# A nanobody against Cas5/CasD: interface review

The starting design was a 113-residue nanobody modelled against Cas5/CasD, a type I-E CRISPR-associated protein from Actinomycetes.

Target sequence: MSVLLLRLAGPLQSWGDSSRFTARRTRNEPTKSGVLGLLAAAQGRRRTDPLEDLAALSFGVRIDQRGRIERDFHTAIRRIEGKRPEPMPLSTRYYLTDALFLVGLSGDGSLLEALHESLLEPAFPLYLGRRSCVPLEPLSLGVDHDIADVESALRAKEWQAAEWYRRQQSREVHLELVLDAHEEAVRETFVETQRDVPRSFDPEHREYGWRSVVRPDPLVVDNPLGRSGADFMAVHGGG

Starting nanobody: QVQLQESGGGLVQPGGSLRLSCAASGTISNLFSVGWYRQAPGKERELVASIFGYRHIKYAESVEGRFTISRDNVKNTLYLQMNSLKPEDTAMYYCRDYGSNSWGQGTQVTVSS

This is the structural model for those sequences.
């Protein structure tokens, strides 16, 4: 078993799915379908191409930099010959600003190396969700062939947050982990389900399966740049 | 359920050529991520060549320049063209479909002087 690590960082990210109660909103972490779609784009897959090899990968996320949800008012420009262009409001879109995630994918080492190489020289432009969500840096951190599973890889990787973010956090930071569930008996009562396993990206036949997700104990990290305690914010409220 | 059947192996002299085929049947995803492996007696199975999607073809260092992997998605068939064969290429050759994690039964290639 090998693990490919990705670093998903950018000014804007958007990780929605059609199963959400409010369809235009973003999740607070990457979806499996969104990440696998990014990998498929890097490989040059058409939306009608097979996905089973990617869908079979085990998936996990570590939240290294919690973003803020922002609204963006999206409009189209109405153009009528002989008249000035005018905007037409179409929809409200929601984005995560300044988020940073680690993503782990485990499976066959040769497949993961091919995915790594695709991310270094992608066949199609890569986005962190919607087209406006451009990555800051190359996404792949490479493949580790000597690690047991996604959780181990995510726990071993140094905290990736930027210094400006670290200065705003406490001196002890808890990095959340969101992982594919593999052991039903122990975690069945606390297992969440998400509908984000892609079976088809075909616009005429979009199809998603379900996966079980667990949120194990967070990774505890010392933050020498951090502030003391949450009470700091309470003191400033008097101000 | 995917079934893979290799063919095209045989006995050949050093410097010769063979073309291996792997026919896929059953419930498959068009042989999109696929590979050829080989196993010589007493050795571990090793990757020879792979195709991942449209663009990523990889070869083991020992066969690069001599072997060519290809596929025909209309016929659901994976190929391995082996040129300039050497005695060290003697092995059982297997095809693999990564999507279903299926393996063929193998075809023997023997290169002898």
């Amino acid at each position: 078993m090998s693990v490919l690590l990705l670093r998903l960082a950018g000014p804007l990210q958007s990780w929605g799915d059609s199963s959400r109660f409010t369809a235009r909103r973003t999740r607070n972490e990457p979806t499996k379908s969104g990440v696998l779609g990014l990998l498929a784009a890097a490989q040059g897959r058409r939306r009608t191409d097979p996905l089973e090899d990617l869908a079979a990968l085990s998936f996990g996320v570590r939240i290294d930099q919690r973003g803020r949800i922002e609204r963006d008012f999206h409009t189209a420009i109405r153009r009528i010959e002989g008249k000035r262009p005018e905007p037409m409001p179409l929809s409200t879109r929601y984005y995560l600003t300044d988020a940073l995630f680690l993503v782990g994918l485990s499976g066959d080492g040769s497949l993961l190396e091919a995915l790594h190489e695709s991310l270094l020289e992608p066949a199609f432009p890569l986005y962190l969700g919607r087209r406006s969500c451009v990555p800051l840096e190359p996404l792949s951190l490479g493949v580790d062939h000597d690690i047991a599973d996604v959780e181990s890889a995510l726990r071993a990787k140094e905290w990736q947050a930027a210094e400006w973010y670290r200065r705003q956090q406490s001196r002890e930071v808890h990095l959340e982990l969101v992982l594919d569930a593999h052991e039903e008996a122990v975690r069945e009562t606390f297992v969440e389900t998400q509908r984000d396993v892609p079976r088809s990206f075909d616009p005429e036949h979009r199809e998603y399966g379900w996966r079980s997700v667990v949120r194990p104990d967070p990774l505890v990290v010392d933050n020498p740049l951090g502030r003391s305690g949450a009470d700091f914010m309470a003191v400033h409220g008097g101000g | 359920q995917v079934q893979l059947q290799e063919s095209g192996g045989g006995l050949v002299q050093p410097g010769g050529s063979l073309r291996l085929s792997c026919a896929a049947s059953g419930t498959i995803s068009n042989l999109f991520s696929v590979g050829w492996y080989r196993q010589a007696p007493g050795k571990e199975r090793e990757l020879v060549a792979s195709i991942f999607g449209y663009r990523h073809i990889k070869y083991a260092e020992s066969v690069e320049g001599r072997f060519t992997i290809s596929r025909d998605n209309v016929k659901n068939t994976l190929y391995l063209q082996m040129n300039s064969l050497k005695p060290e290429d003697t092995a059982m050759y297997y095809c693999r479909d990564y999507g279903s994690n299926s393996w063929g039964q193998g075809t023997q290639v023997t290169v002898s002087s």

All structures and outcomes here were computed, not measured. Numbering is sequential along each chain, with no antibody scheme applied.

Nanobody residues N30, F32 and Y54 lay against the target loop carrying G44, R45, D49 and P50, while S33 hydrogen-bonded to target D53. In CDR2, F52, H56 and K58 met the target's helical stretch from S110 to S118, and R55 touched target A123. In CDR3, R96 formed a salt bridge with target D108, against which Y98 also rested.

## S29->F and S33->Y

The first variant put aromatic rings at two CDR1 positions. S29 had no lasting contact, whereas S33 touched and hydrogen-bonded to target D53. The pair scored far below the starting design, which remained the baseline. The variant could not be placed reliably on the target. Tyrosine may have been too bulky for the space beside target D53, but neither swap was tested alone.

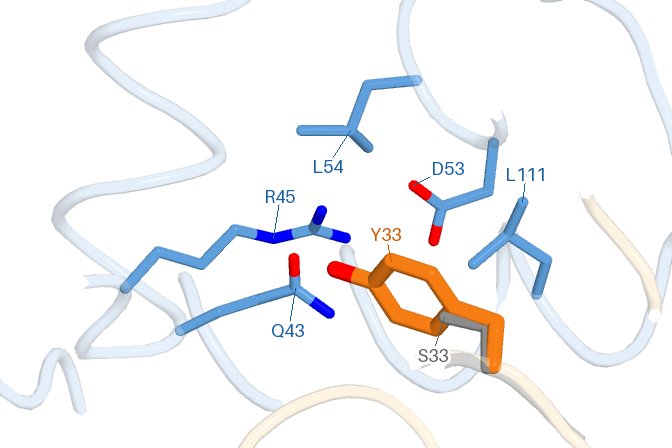
S33->Y laid onto the earlier pose, with the old side chain gray, the new one orange, and target Q43, R45, D53, L54 and L111 blue. Each close-up shows one of several predicted models, with close polar atoms joined by dashes; the text goes by what most predictions agree on, which may be fewer bonds.

## N30->R

Arginine replaced the CDR1 asparagine that rested against target P50. The modelled interface improved, and this variant became the baseline. R30 kept the proline contact and added a salt bridge to target D49. Its length and positive charge probably let it use a carboxylate that asparagine had not engaged.

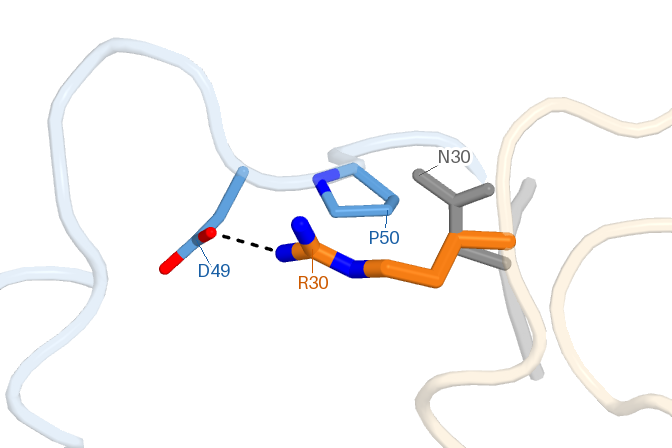
N30->R beside target D49 and P50.

## F52->H

In CDR2, F52 lay against target S110, L111 and A114. Swapping it for histidine brought a large predicted gain and was carried forward. H52 preserved that packing while hydrogen-bonding to target S110 and the backbone of L111. Nanobody Y98 also gained a hydrogen bond to target S110. The site apparently suited a compact ring that could satisfy polar groups, which phenylalanine cannot do.

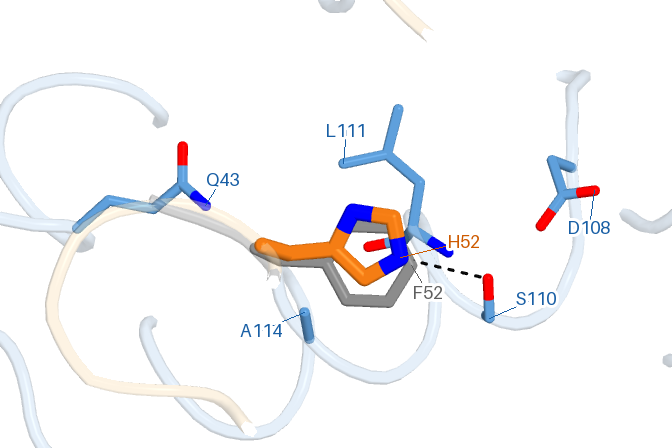
F52->H among target Q43, D108, S110, L111 and A114.

## S29->E

This swap placed a negative charge at CDR1 position 29, where serine only grazed target P50. The variant scored level with the baseline and was not kept. E29 found no stable partner, suggesting that it lay outside the working interface.

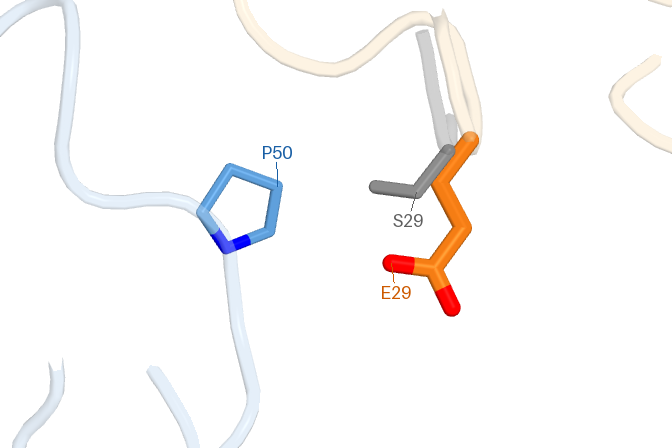
S29->E near target P50.

## Y54->I and R55->K

Two CDR2 neighbours changed together. Y54 lay against target G44 and D49 and hydrogen-bonded to the latter, while R55 by now bonded to the backbone of target A42 and E121. The modelled interaction got weaker, so the baseline stood. I54 touched only target G44, and K55 made no persistent contact. The lost hydrogen bonds were a plausible cause, although the cost could not be divided between the swaps.

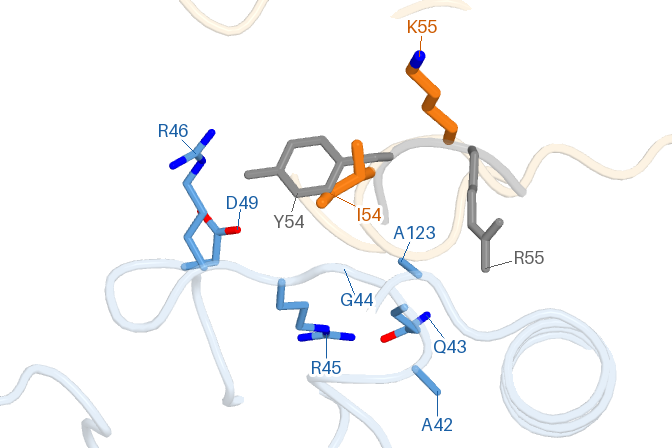
Y54->I and R55->K with target residues including A42, G44, D49 and A123.

## R30->K and Y98->W

Lysine replaced R30, the salt-bridge partner of target D49. Tryptophan replaced CDR3 Y98, which touched target D108 and hydrogen-bonded to target S110. The result was a large predicted loss, and both swaps were dropped.

K30 retained the salt bridge and touched target P50. W98 lay against target D108 and hydrogen-bonded to it instead of S110. Elsewhere, nanobody S50 bonded to target S110, and nanobody R55 touched target A123. These contacts did not readily explain so large a decline.

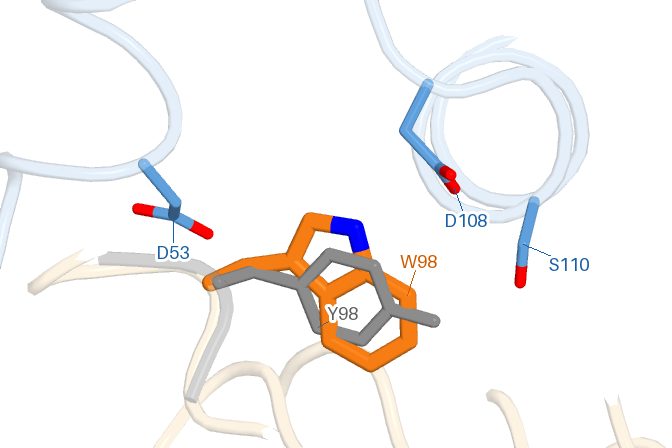
Y98->W beside target D53, D108 and S110.

## R30->M and G99->I

This variant exchanged R30, still paired with target D49, for methionine, and put isoleucine at CDR3 G99, which only brushed target E52 and D53. It scored above the baseline and replaced it.

M30 rested on target P50 without the salt bridge, and I99 spread across target P50, E52 and D53. Nanobody S33 stopped packing against target D53 but kept its hydrogen bond. Filling the space left by glycine may have outweighed the lost charge pair, since proline and the carbon stems of acidic residues offer nonpolar surface. Neither swap was isolated, however.

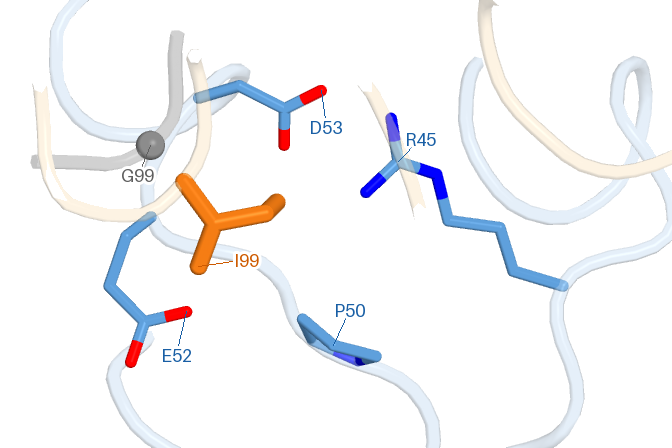
G99->I with target R45, P50, E52 and D53.

## F32->L and I99->L

Leucine replaced both CDR1 F32, which covered target R45, D49 and P50, and I99, which met target P50, E52 and D53. The prediction hardly moved, and the baseline was retained. L32 lost touch with target D49 but kept the other contacts, while L99 reached the same residues as isoleucine. Leucine seemed to supply enough hydrophobic surface at both sites.

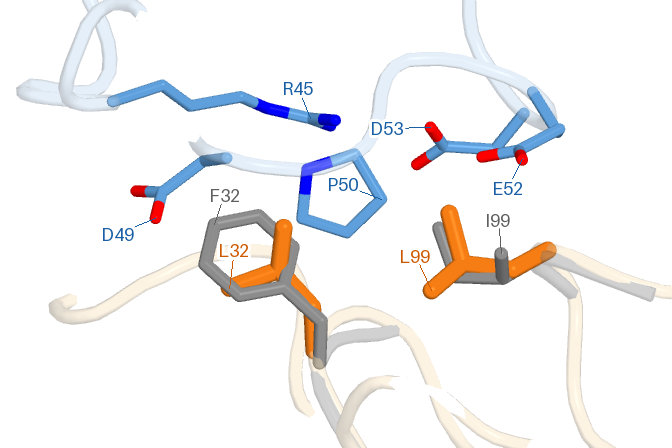
F32->L and I99->L against target R45, D49, P50, E52 and D53.

## H52->Y

Tyrosine took the place of H52, which sat against target S110, L111 and A114 and hydrogen-bonded to S110 and the L111 backbone. The modelled interface deteriorated sharply, so histidine stayed.

Y52 kept the packing but traded those hydrogen bonds for one to target D108. Nanobody Y98 lost its contacts with target D108 and S110, and framework Y37 lost a hydrogen bond to target D108. The larger ring probably disturbed the surrounding polar network. With phenylalanine also well behind histidine, aromatic packing alone appeared insufficient here.

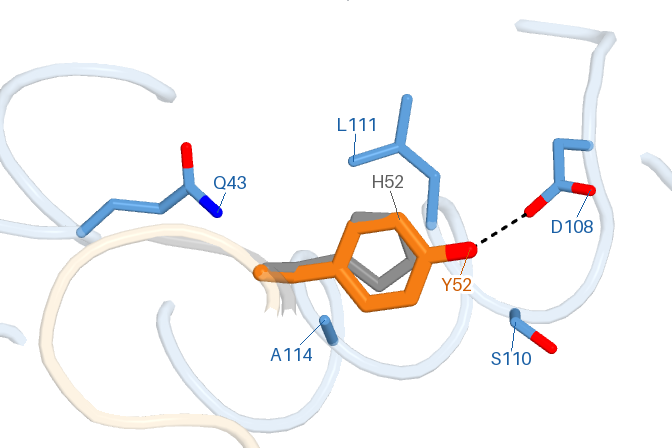
H52->Y among target Q43, D108, S110, L111 and A114.

## H52->Y and Y54->R

The same tyrosine swap, at the histidine bonded to target S110 and L111, was combined with arginine in place of Y54, which contacted target G44 and D49. This variant scored far below the baseline and was discarded. Its placement was too uncertain to read contacts from. H52->Y might have accounted for the loss by itself, leaving the effect of arginine unknown.

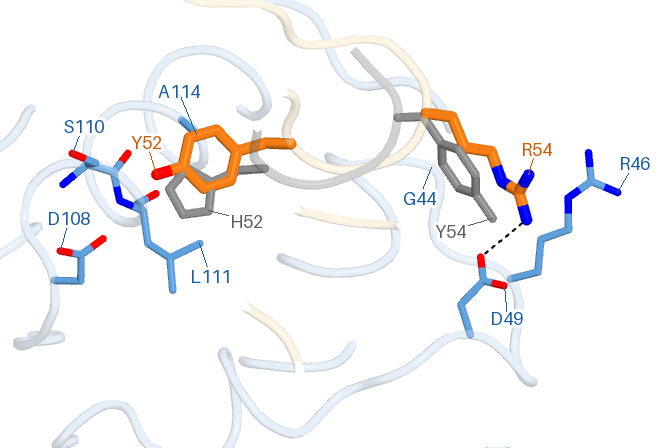
H52->Y and Y54->R with target residues including G44, D49, D108, S110 and L111.

## I99->L

Here I99, lying across target P50, E52 and D53, became leucine without any accompanying swap. The modelled interaction was essentially unchanged, and isoleucine was kept. L99 touched the same target residues, so the position of the side-chain branch appeared to matter little.

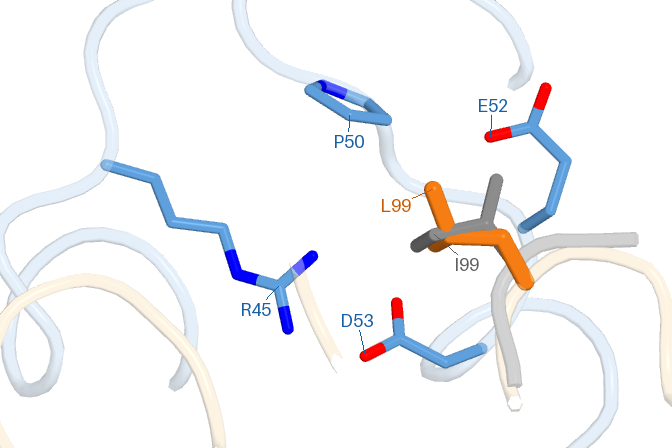
I99->L beside target R45, P50, E52 and D53.

## S29->L and G53->R

Two small nanobody residues were enlarged: S29, which skimmed target P50, and CDR2 G53, which lightly touched target Q43. A large predicted loss followed, leaving the baseline in place. No dependable pose emerged. Arginine may have crowded the interface or disrupted a turn that needed glycine. Yet both variants with a bulky hydrophobic residue at position 29 fared badly, so leucine could not be cleared.

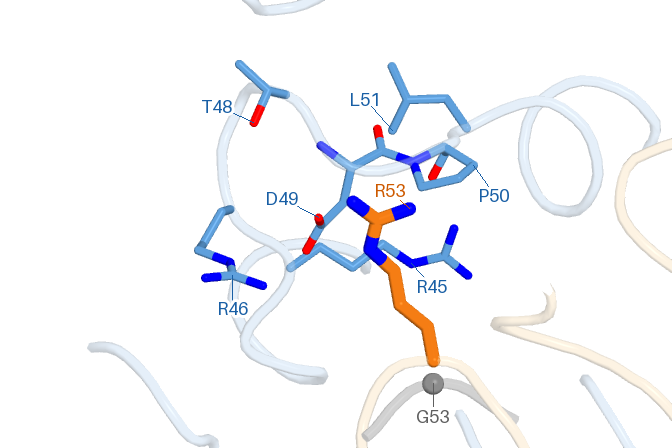
G53->R laid onto the earlier pose, with target R45, R46, T48, D49, P50 and L51.

## Y54->W

Tryptophan replaced the CDR2 tyrosine that touched target G44 and D49 and hydrogen-bonded to the aspartate. The variant scored about the same as the baseline and was not adopted. W54 lost the glycine contact but kept both packing and hydrogen bonding at target D49, while nanobody H56 shifted from target S118 to E117. The indole NH could plausibly stand in for the tyrosine hydroxyl as a donor.

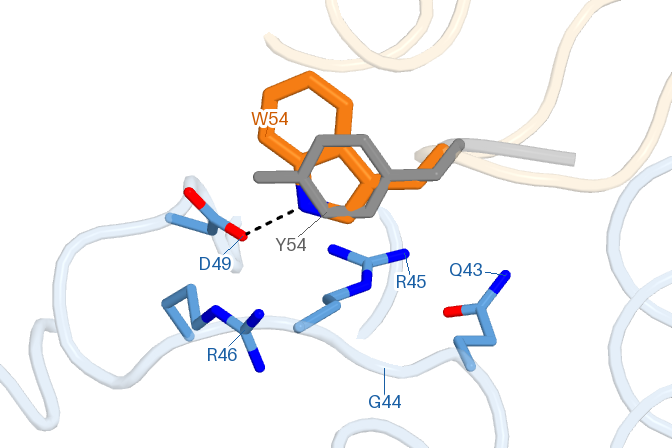
Y54->W with target Q43, G44, R45, R46 and D49.

## S50->L

Nanobody S50, in marginal contact with target S110, became leucine. There was no clear predicted gain or loss, and serine stayed. L50 still only grazed that residue. Nanobody S33 and Y37 lost their hydrogen bonds to target D53 and D108, respectively, and H56 moved its bond from target S118 to E117. Those bonds therefore seemed dispensable or replaceable in this setting.

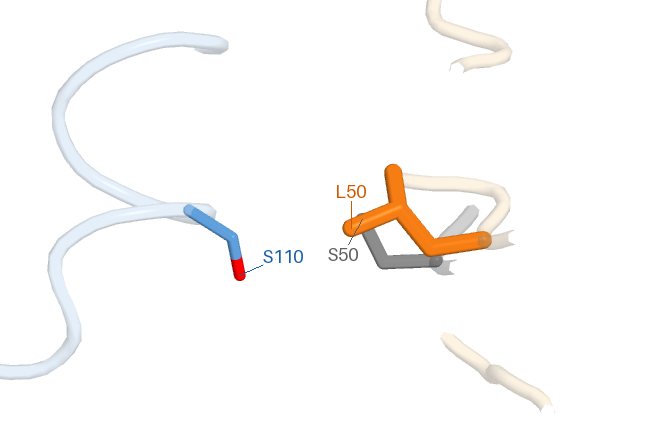
S50->L near target S110.

## Y54->G

This swap removed the Y54 side chain, which lay on target G44 and D49 and hydrogen-bonded to D49. The modelled interaction weakened, and the baseline held. G54 made no sustained contact. Nanobody M30 also left target P50, and R55 lost its bonds to the backbone of target A42 and E121. The ring probably helped position its neighbours, while glycine may have loosened the loop.

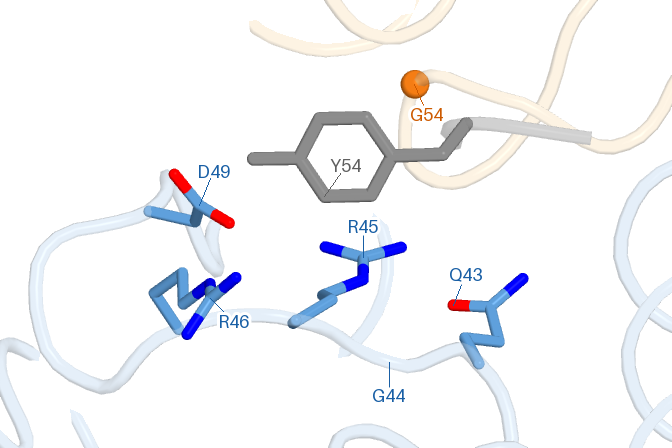
Y54->G with target Q43, G44, R45, R46 and D49.

## The resulting design and what the target favors

The best design carried N30->M (by way of arginine), F52->H and G99->I. It scored far above the start, and its interface was predicted with confidence.

Final nanobody: QVQLQESGGGLVQPGGSLRLSCAASGTISMLFSVGWYRQAPGKERELVASIHGYRHIKYAESVEGRFTISRDNVKNTLYLQMNSLKPEDTAMYYCRDYISNSWGQGTQVTVSS

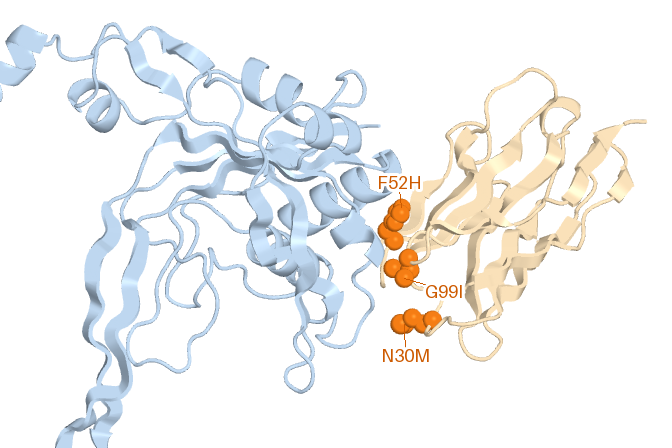
The final complex, with the target pale blue, the nanobody pale orange, and side chains that differ from the start as orange spheres.

The predictions most clearly favored histidine at nanobody position 52, where a small polar ring both packed and hydrogen-bonded at target S110 and L111. Nearby, nanobody Y37, R96 and Y98 engaged target D108, though none was varied alone. At position 54, they favored an aromatic hydrogen-bond donor for target D49, with tyrosine and tryptophan performing alike.

Around target P50, the favored arrangement was hydrophobic: nanobody M30 together with isoleucine or leucine at 99, and phenylalanine at 32, where leucine was tolerated alongside L99. Arginine at 30 beat asparagine, but its salt bridge was not essential.

Phenylalanine or tyrosine at nanobody position 52 and glycine at 54 would be expected to hurt. The predictions also disfavored S29->F with S33->Y, S29->L with G53->R, Y54->I with R55->K, and R30->K with Y98->W. Because those were tested only as pairs, retaining nanobody S33, G53, R55 and Y98 and avoiding hydrophobic bulk at 29 is the cautious reading.